# Reading an antibody interface edit by edit: a DUF1801 domain-containing protein

The target is a DUF1801 domain-containing protein from *Desulfotomaculum* sp., and the binder is an antibody Fv.

Target sequence: MYTKLIIDTLETLNTFDQIVVQIDQISSELRGRYMIFKARVLLLDGTNLRIYRAWKDGLEVVYNYYWLDQNNQLIIGWDNSHEVKGISTSPHHKHMGKQNIRVASDEITLANILNVIRDKILKS

Starting binder, heavy and light variable domains: VH: EVQLVESGGGLVQPDGSLRLSCAVSGYSIDERGLWNWIRQTPGKGLEWVASVSAHRPPAYNPSVKGRITISRDGSKNTFYLQMNSLRAEDTAVYYCAKSTGGFASGYFDVWGQGTLVTVSS VL: DIQLTQSPSSLSASVGDRVTITCRASKSNSKDIRYFLNWYQQKPGRAPKLLIYAASTLQSGVPSRFSGSGSGTDFTLTISSLQPEDFATYYCQQYSYPIITFGQGTKVEIK

Computed backbone of the complex, before any changes:
């Protein structure tokens, strides 16, 4: 069950090989009923995406996707780890800039997040 | 559906050169995928030689550094292995193979039938 | 770079036997390579055929008597009930972008 979820994550990254250069810090761990997956993804423009995913009983319960510049400063972060009052998509939200300002986000899948990153990389 | 066919093998003299071709059908080499050359000898088994894709620089086994060039021609849907300064240890069956994106899944799901290269001594 | 060592180099077994082949990665970085470890079957005069990818996932069309397991640097291929068509050489392969390496192979002979 959990092996398929991790393979599906890797295959999603494979479909963005125009911008994904390397996956170089990959790990997974079963902690009780939770499967935890972490990766660092190096991107075409020298930025990187930090991935954290956790599943409980086959259902995704946590995601963190943090897109960082060449100096590891946050560009955009997407996560569902905390509820944020006043945001209609809570607990789903993204973080903007160095101040980590939280705003509403409909970008809740890894594929959607990669589409956003690809558009910014290829069109800038 | 996807098929790979090697050609260009044969007998070659030491220090000679040879170019192998892998014709691809049923899939565009300009799309997702990693295009690979893998060779096989009775003594060393399977050995990866080189890889190329539409999106990345070519990669080479260190053992062939400086003597081998992989390249691709999207208009012919074909990729190549240029081998120079050939040695006896380069005698092998050369396979071309496709992998599903390369970096994240890294397995060879489609193979050609192979072409024999013999370097005479 | 990661080197793969298979055991045994060859074996003979009877139809119906359980066969286990091991693949050990060198400790060049000690990281778990499970998601990049694959198994192939090759019959004489033929190209290799993918059996298992990501250590334990069966490729489509591969009989369920084949299974893979392992994590870290130690992996196994198991044939639960050997059939006459399983006479072949088996290879493990790993991918550590951009470098690809194969094990030396294990020849399985049917008595």
């Amino acid at each position: 069950m959990y092996t398929k979820l991790i393979i599906d994550t890797l295959e999603t990254l494979n479909t963005f090989d125009q911008i994904v250069v390397q996956i170089d810090q990959i790990s997974s761990e079963l902690r009780g009923r939770y499967m935890i997956f972490k990766a660092r993804v190096l991107l075409l423009d020298g930025t990187n995406l930090r991935i954290y995913r956790a599943w409980k009983d086959g259902l995704e319960v946590v995601y963190n996707y943090y897109w960082l510049d060449q100096n590891n400063q946050l560009i955009i972060g997407w996560d569902n780890s905390h509820e944020v009052k006043g945001i209609s998509t809570s607990p789903h939200h993204k973080h903007m800039g160095k101040q980590n300002i939280r705003v509403a986000s409909d970008e809740i899948t890894l594929a959607n997040i990669l589409n956003v990153i690809r558009d910014k990389i290829l069109k800038s | 559906e996807v098929q790979l066919v090697e050609s260009g093998g044969g007998l070659v003299q030491p220090d000679g050169s040879l170019r192998l071709s892998c014709a691809v059908s049923g899939y565009s080499i300009d799309e997702r995928g990693l295009w690979n050359w893998i060779r096989q000898t009775p003594g060393k088994g399977l050995e990866w030689v080189a890889s190329v894709s539409a999106h990345r620089p070519p990669a080479y086994n260190p053992s062939v550094k400086g003597r081998i060039t992989i390249s691709r021609d999207g208009s012919k849907n074909t990729f190549y292995l240029q081998m120079n300064s050939l040695r006896a240890e380069d005698t092998a069956v050369y396979y071309c193979a496709k992998s599903t994106g390369g970096f994240a899944s890294g397995y060879f799901d489609v193979w050609g039938q192979g072409t024999l290269v013999t370097v005479s001594s | 770079d990661i080197q793969l060592t298979q055991s045994p180099s060859s074996l003979s077994a009877s139809v119906g036997d359980r066969v286990t082949i091991t693949c050990r990665a060198s400790k060049s970085n000690s990281k778990d390579i499970r998601y990049f470890l694959n198994w192939y079957q090759q019959k004489p005069g033929r190209a290799p055929k993918l059996l298992i990818y990501a250590a334990s996932t069966l490729q489509s069309g591969v009989p369920s008597r084949f299974s893979g397991s392992g994590s870290g640097t130690d992996f196994t291929l198991t044939i639960s009930s050997l059939q006459p068509e399983d006479f072949a050489t088996y290879y493990c392969q790993q991918y550590s972008y951009p470098i690809i390496t194969f094990g030396q192979g294990t020849k399985v002979e049917i008595k």

Binder residues carry H: or L: for their chain and are counted straight along it; target residues carry no prefix. Every structure and every outcome below is computed by a prediction model, not measured, and real binding may differ.

## Step 1: H:F103→M

This edit replaces an aromatic residue in CDR-H3 with a flexible, unbranched one. The variant is predicted to behave as a binder equivalent to the reference, so the reference stays as it is.

In the reference, H:F103 lies against the target's D17 and V20. Methionine makes only light contact with N14, D17 and V20, while the backbone of H:G33 picks up a hydrogen bond to D17. Both side chains are hydrophobic, which may be why the exchange costs so little.

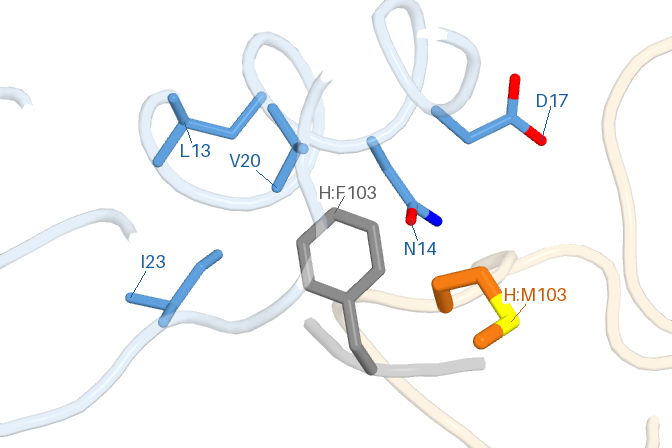
H:F103→M in close-up, with the old side chain in gray, the new one in orange and target residues L13, N14, D17, V20 and I23 in blue. Throughout, dashed lines are the polar contacts of just the one model drawn; the text follows the consensus of the predictions, so the two can differ.

## Step 2: H:R32→I, H:Y107→N and L:Y97→F

Three edits arrive together, in CDR-H1, CDR-H3 and CDR-L3. The binding assessed here is that of the triple variant, and it is predicted to be far weaker than that of the reference, which is kept.

Before the change, H:R32 rests on T15 and D17, H:Y107 grazes E11, and L:Y97 covers Q22. The model cannot place the variant reliably, so there are no new contacts to compare. Isoleucine gives up arginine's positive charge near the acidic D17, a plausible cost, but the three edits cannot be separated.

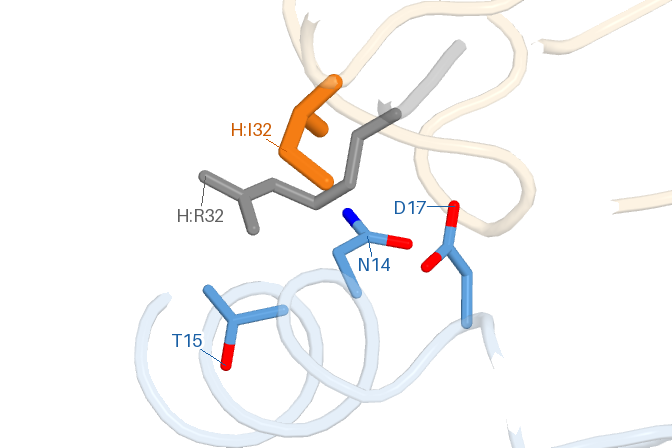
H:R32→I in close-up, with target residues N14, T15 and D17.

## Step 3: H:R32→Q, H:T100→I and L:Y35→R

Here CDR-H1, CDR-H3 and CDR-L1 each change at one position. Following these edits, the complex with the target is predicted to be far less stable, and the reference carries on unchanged.

L:Y35 starts out in contact with I6, L10 and S28, and it also hydrogen-bonds to S28. H:R32 touches T15 and D17, and H:T100 sits at the edge of E11 and N14. Again the model offers no trustworthy placement for the variant. Arginine brings a charge to a spot lined partly by the hydrophobic I6 and L10, which probably suits it poorly. Still, this step alone cannot assign the loss to any one edit.

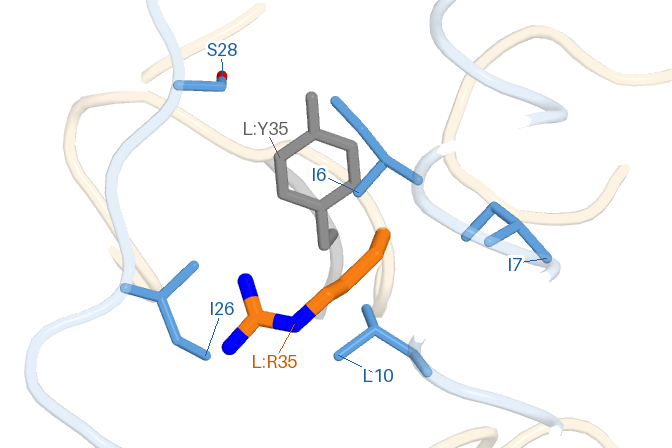
L:Y35→R in close-up, with target residues I6, I7, L10, I26 and S28.

## Step 4: H:A104→L, L:Y35→E and L:T57→I

This set enlarges a small CDR-H3 residue, puts an acid at L:35 in CDR-L1 and swaps threonine for isoleucine in CDR-L2. The variant is predicted to behave as a compromised binder, and the reference is retained.

H:A104 touches L10 and hydrogen-bonds to N14 through its backbone. L:Y35 has the contacts described in step 3, and L:T57 only brushes T3 and I7. The model settles on no clear arrangement for the variant. A charged glutamate beside I6 and L10 is one likely problem; whether the other two edits help or hurt is left open.

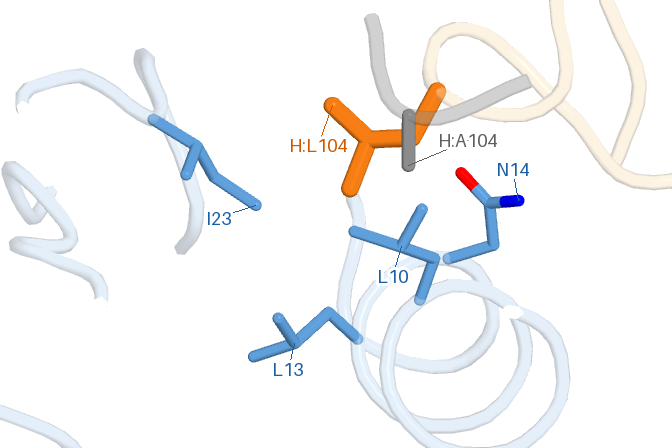
H:A104→L in close-up, with target residues L10, L13, N14 and I23.

## Step 5: H:R56→Y

A single edit in CDR-H2 trades a long, charged side chain for an aromatic one. The variant's binding to the target is predicted to be far weaker than the reference's, so arginine stays.

The side chain of H:R56 hydrogen-bonds to the backbone of V20 and V21 and also rests on V21. With tyrosine, the model finds no dependable position for the binder. Arginine can form several hydrogen bonds at once and tyrosine fewer, which may explain the loss.

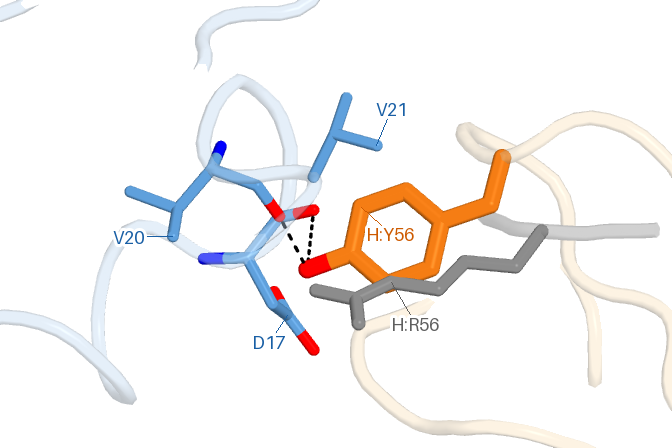
H:R56→Y in close-up, with target residues D17, V20 and V21.

## Step 6: H:Y107→H

This edit puts histidine near the end of CDR-H3. Following it, the complex is predicted to be about as stable as before, and the reference does not change.

H:Y107 makes only marginal contact with E11, and H:H107 keeps no lasting contact with the target at all. With so little interaction there to begin with, there is probably little to lose.

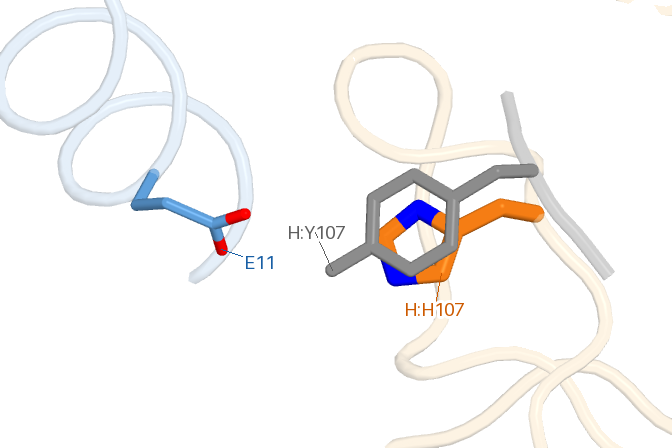
H:Y107→H in close-up, with target residue E11.

## Step 7: L:K31→N

In CDR-L1, a long basic side chain gives way to a short polar one. The variant is predicted to behave as an improved binder and becomes the new reference.

L:K31 merely skims D24. L:N31 lies against D24 and I26, and its side chain hydrogen-bonds to the backbone of I23, Q25 and I26. Next to it, L:D32 gains a backbone-to-backbone hydrogen bond with I26 and packs against it, while H:F103 reaches Q22. There is a price on the heavy chain: H:A104 and H:S105 lose their hydrogen bonds to N14. Asparagine's compact amide is well suited to hydrogen bonding with exposed backbone, and that likely outweighs the losses.

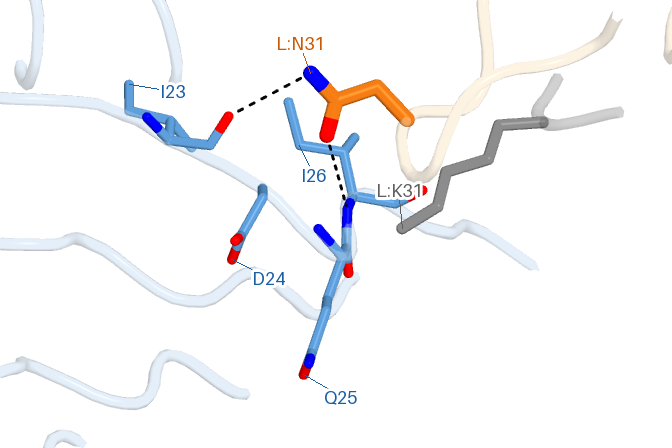
L:K31→N in close-up, the old binder laid onto the new pose, with target residues I23, D24, Q25 and I26.

## Step 8: L:S30→Y

The residue just before L:N31 grows from a small serine to a large aromatic. The binding of this variant is predicted to be weaker than the reference's, and serine is kept.

L:S30 lightly touches Q25 and I26, whereas L:Y30 settles on D24. H:A104 regains its backbone hydrogen bond to N14, but H:F103 loses its contacts with V21 and Q22, and L:N31 loses its hydrogen bond to the backbone of I26. The ring's bulk may be disturbing its neighbors.

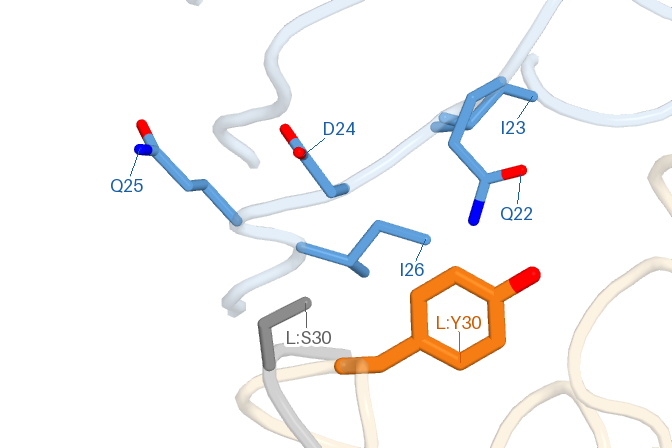
L:S30→Y in close-up, with target residues Q22, I23, D24, Q25 and I26.

## Step 9: L:T57→L

This edit returns to the CDR-L2 position seen in step 4, now on its own and with leucine. Following it, the complex is predicted to be more stable, and the variant becomes the reference, adding L:L57 to L:N31.

L:T57 has only slight contact with T3 and I7; L:L57 packs firmly on T3. L:Y35 also gains contact with I7, while L:Y53 gives up its own contact there and H:H55 leaves D17. Leucine's larger nonpolar surface plausibly accounts for the gain.

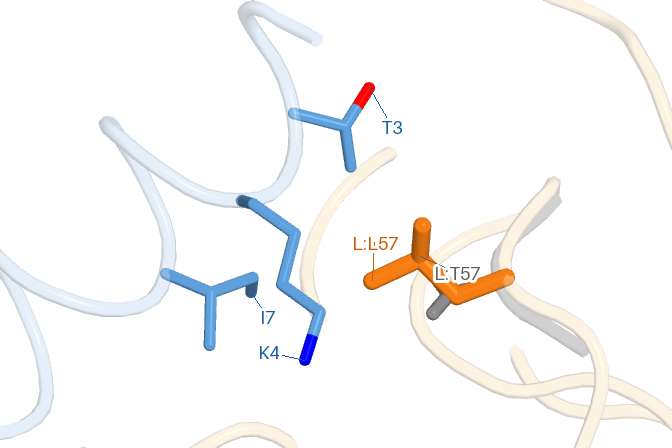
L:T57→L in close-up, with target residues T3, K4 and I7.

## Step 10: H:R56→L, L:N31→S and L:F36→I

One CDR-H2 edit joins two in CDR-L1. The variant is predicted to behave as a badly compromised binder, and the reference stands.

In the reference, the side chain of H:R56 hydrogen-bonds to the backbone of D17, V20 and V21; H:L56 only grazes D17 and V20. L:N31 hydrogen-bonds to the backbone of I23, Q25 and I26, and L:S31 keeps only the bond to I26. L:F36 rests on L10 and I26, while L:I36 holds no steady contact. H:H55 and H:A104 gain some packing, though evidently not enough. Leucine cannot replace arginine's side-chain hydrogen bonds, a likely part of the loss, but the shares of the three edits remain unknown.

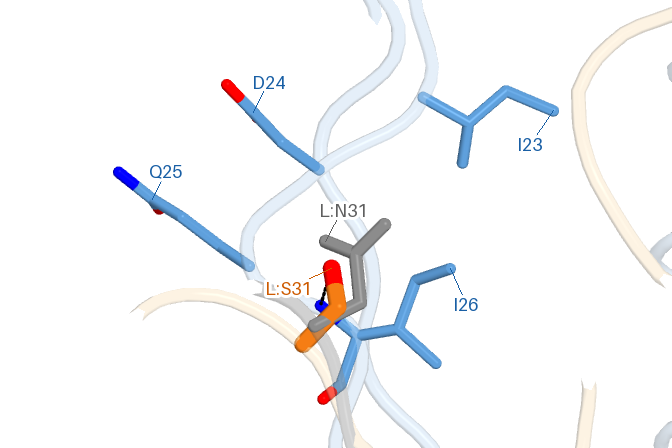
L:N31→S in close-up, with target residues I23, D24, Q25 and I26.

## Step 11: L:Y35→D

Here L:35 changes alone, to a short acid. The variant's binding is predicted to be far weaker than the reference's, so tyrosine remains.

L:Y35 now spans T3, I6, I7, L10 and S28, with a hydrogen bond to S28. No reliable placement emerges for the aspartate variant. A small charged group probably cannot replace an aromatic ring against I6, I7 and L10.

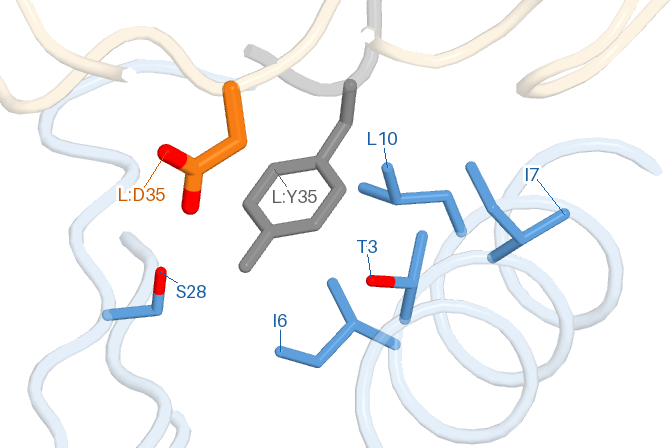
L:Y35→D in close-up, the variant laid onto the earlier design's pose, with target residues T3, I6, I7, L10 and S28.

## Step 12: H:G102→N, H:A104→G and H:S105→T

Three edits fall close together in CDR-H3. Following them, the complex is predicted to be more stable, and all three are carried into the new reference.

H:G102 and H:A104 barely meet N14 beforehand, and H:S105 barely meets I7. Afterward, H:N102 hydrogen-bonds to N14 through its backbone and also to D17, H:G104 makes a backbone hydrogen bond to N14, and H:T105 packs on I7. Elsewhere, H:R32 forms a salt bridge with E11, and H:H55 contacts and hydrogen-bonds to D17. In exchange, H:R56 loses its bond to the backbone of V20, H:G101 its backbone bond to N14, and L:Y35 its contact with I7. The added polar contacts may drive the gain, though no variant shows which edit matters most.

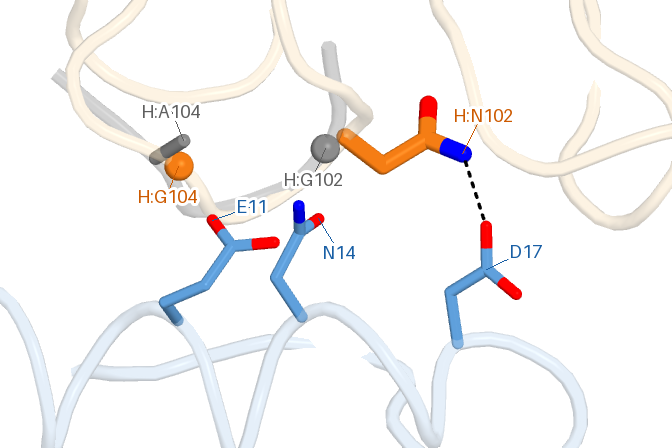
H:G102→N and H:A104→G in close-up, with target residues E11, N14 and D17.

## Step 13: L:Y35→K

Lysine now takes the place of L:Y35. The variant is predicted to behave as a severely compromised binder, and the reference is unchanged.

L:Y35 touches T3, I6, L10 and S28 and hydrogen-bonds to S28; L:K35 has no steady contact with the target. The whole binder shifts. H:T100 trades its backbone hydrogen bond to N14 for one to E11, L:R34 gains I26, and H:H55 and H:F103 lose contacts with D17. Lysine's charge is a likely poor match for the hydrophobic I6 and L10.

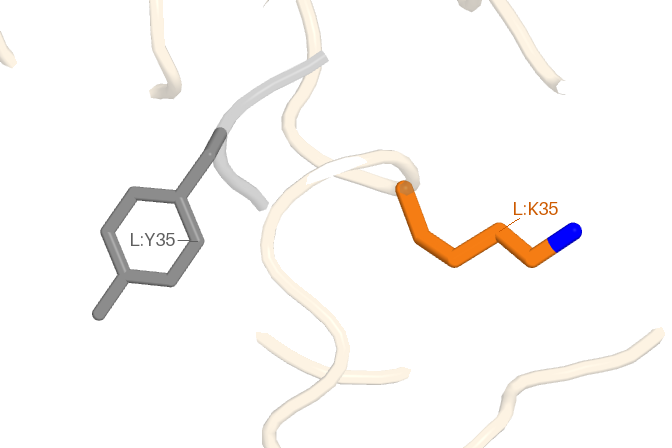
L:Y35→K in close-up, the old binder laid onto the new pose, with no target residue close enough to be drawn.

## Step 14: L:S56→N

The last edit lengthens a polar side chain in CDR-L2. Its binding is predicted to be on par with the reference's, so serine stays.

L:S56 just touches T3, while L:N56 hydrogen-bonds to it. The contacts do not explain why this extra bond brings no predicted benefit.

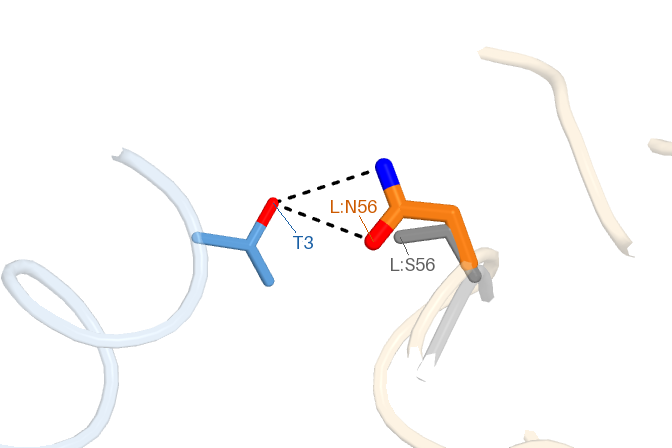
L:S56→N in close-up, with target residue T3.

## The final design

The overall best is the step 12 variant, which combines L:N31, L:L57, H:N102, H:G104 and H:T105. It is predicted to be a far better binder than the starting design.

Final binder, heavy and light variable domains: VH: EVQLVESGGGLVQPDGSLRLSCAVSGYSIDERGLWNWIRQTPGKGLEWVASVSAHRPPAYNPSVKGRITISRDGSKNTFYLQMNSLRAEDTAVYYCAKSTGNFGTGYFDVWGQGTLVTVSS VL: DIQLTQSPSSLSASVGDRVTITCRASKSNSNDIRYFLNWYQQKPGRAPKLLIYAASLLQSGVPSRFSGSGSGTDFTLTISSLQPEDFATYYCQQYSYPIITFGQGTKVEIK

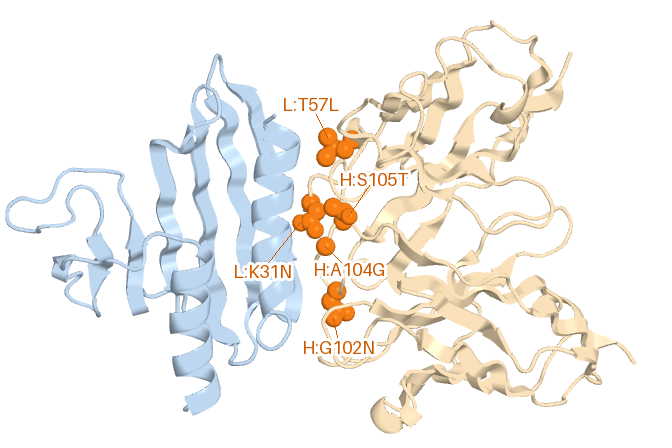
The whole final complex, with the target in pale blue, the binder in pale orange and the side chains that differ from the start as orange spheres.

## What this target wants from a binder

The predictions favor an aromatic residue with hydrogen-bonding ability at L:35, where tyrosine meets I6, L10 and S28. Aspartate and lysine each fail there alone, and arginine and glutamate appear only in failing combinations, so charge is best avoided. Beside it, L:31 favors a compact amide that can reach the backbone of I23, Q25 and I26, and L:30 favors staying small. At L:57, leucine's nonpolar bulk suits T3.

On the heavy chain, keep arginine at H:56: tyrosine fails alone, and leucine fails in company. Its hydrogen bonds near V20 and V21 vary between models, so their exact role is uncertain. Arginine at H:32 also looks worth keeping, since it pairs with E11 in the final model, but its replacements were tried only alongside other edits. H:103 accepts either phenylalanine or methionine in the one comparison made. For H:102, H:104 and H:105, the predictions support asparagine, glycine and threonine as a set, facing N14, D17 and I7, without ranking them. H:107 and L:56 appear tolerant of the single changes tried and offer little leverage.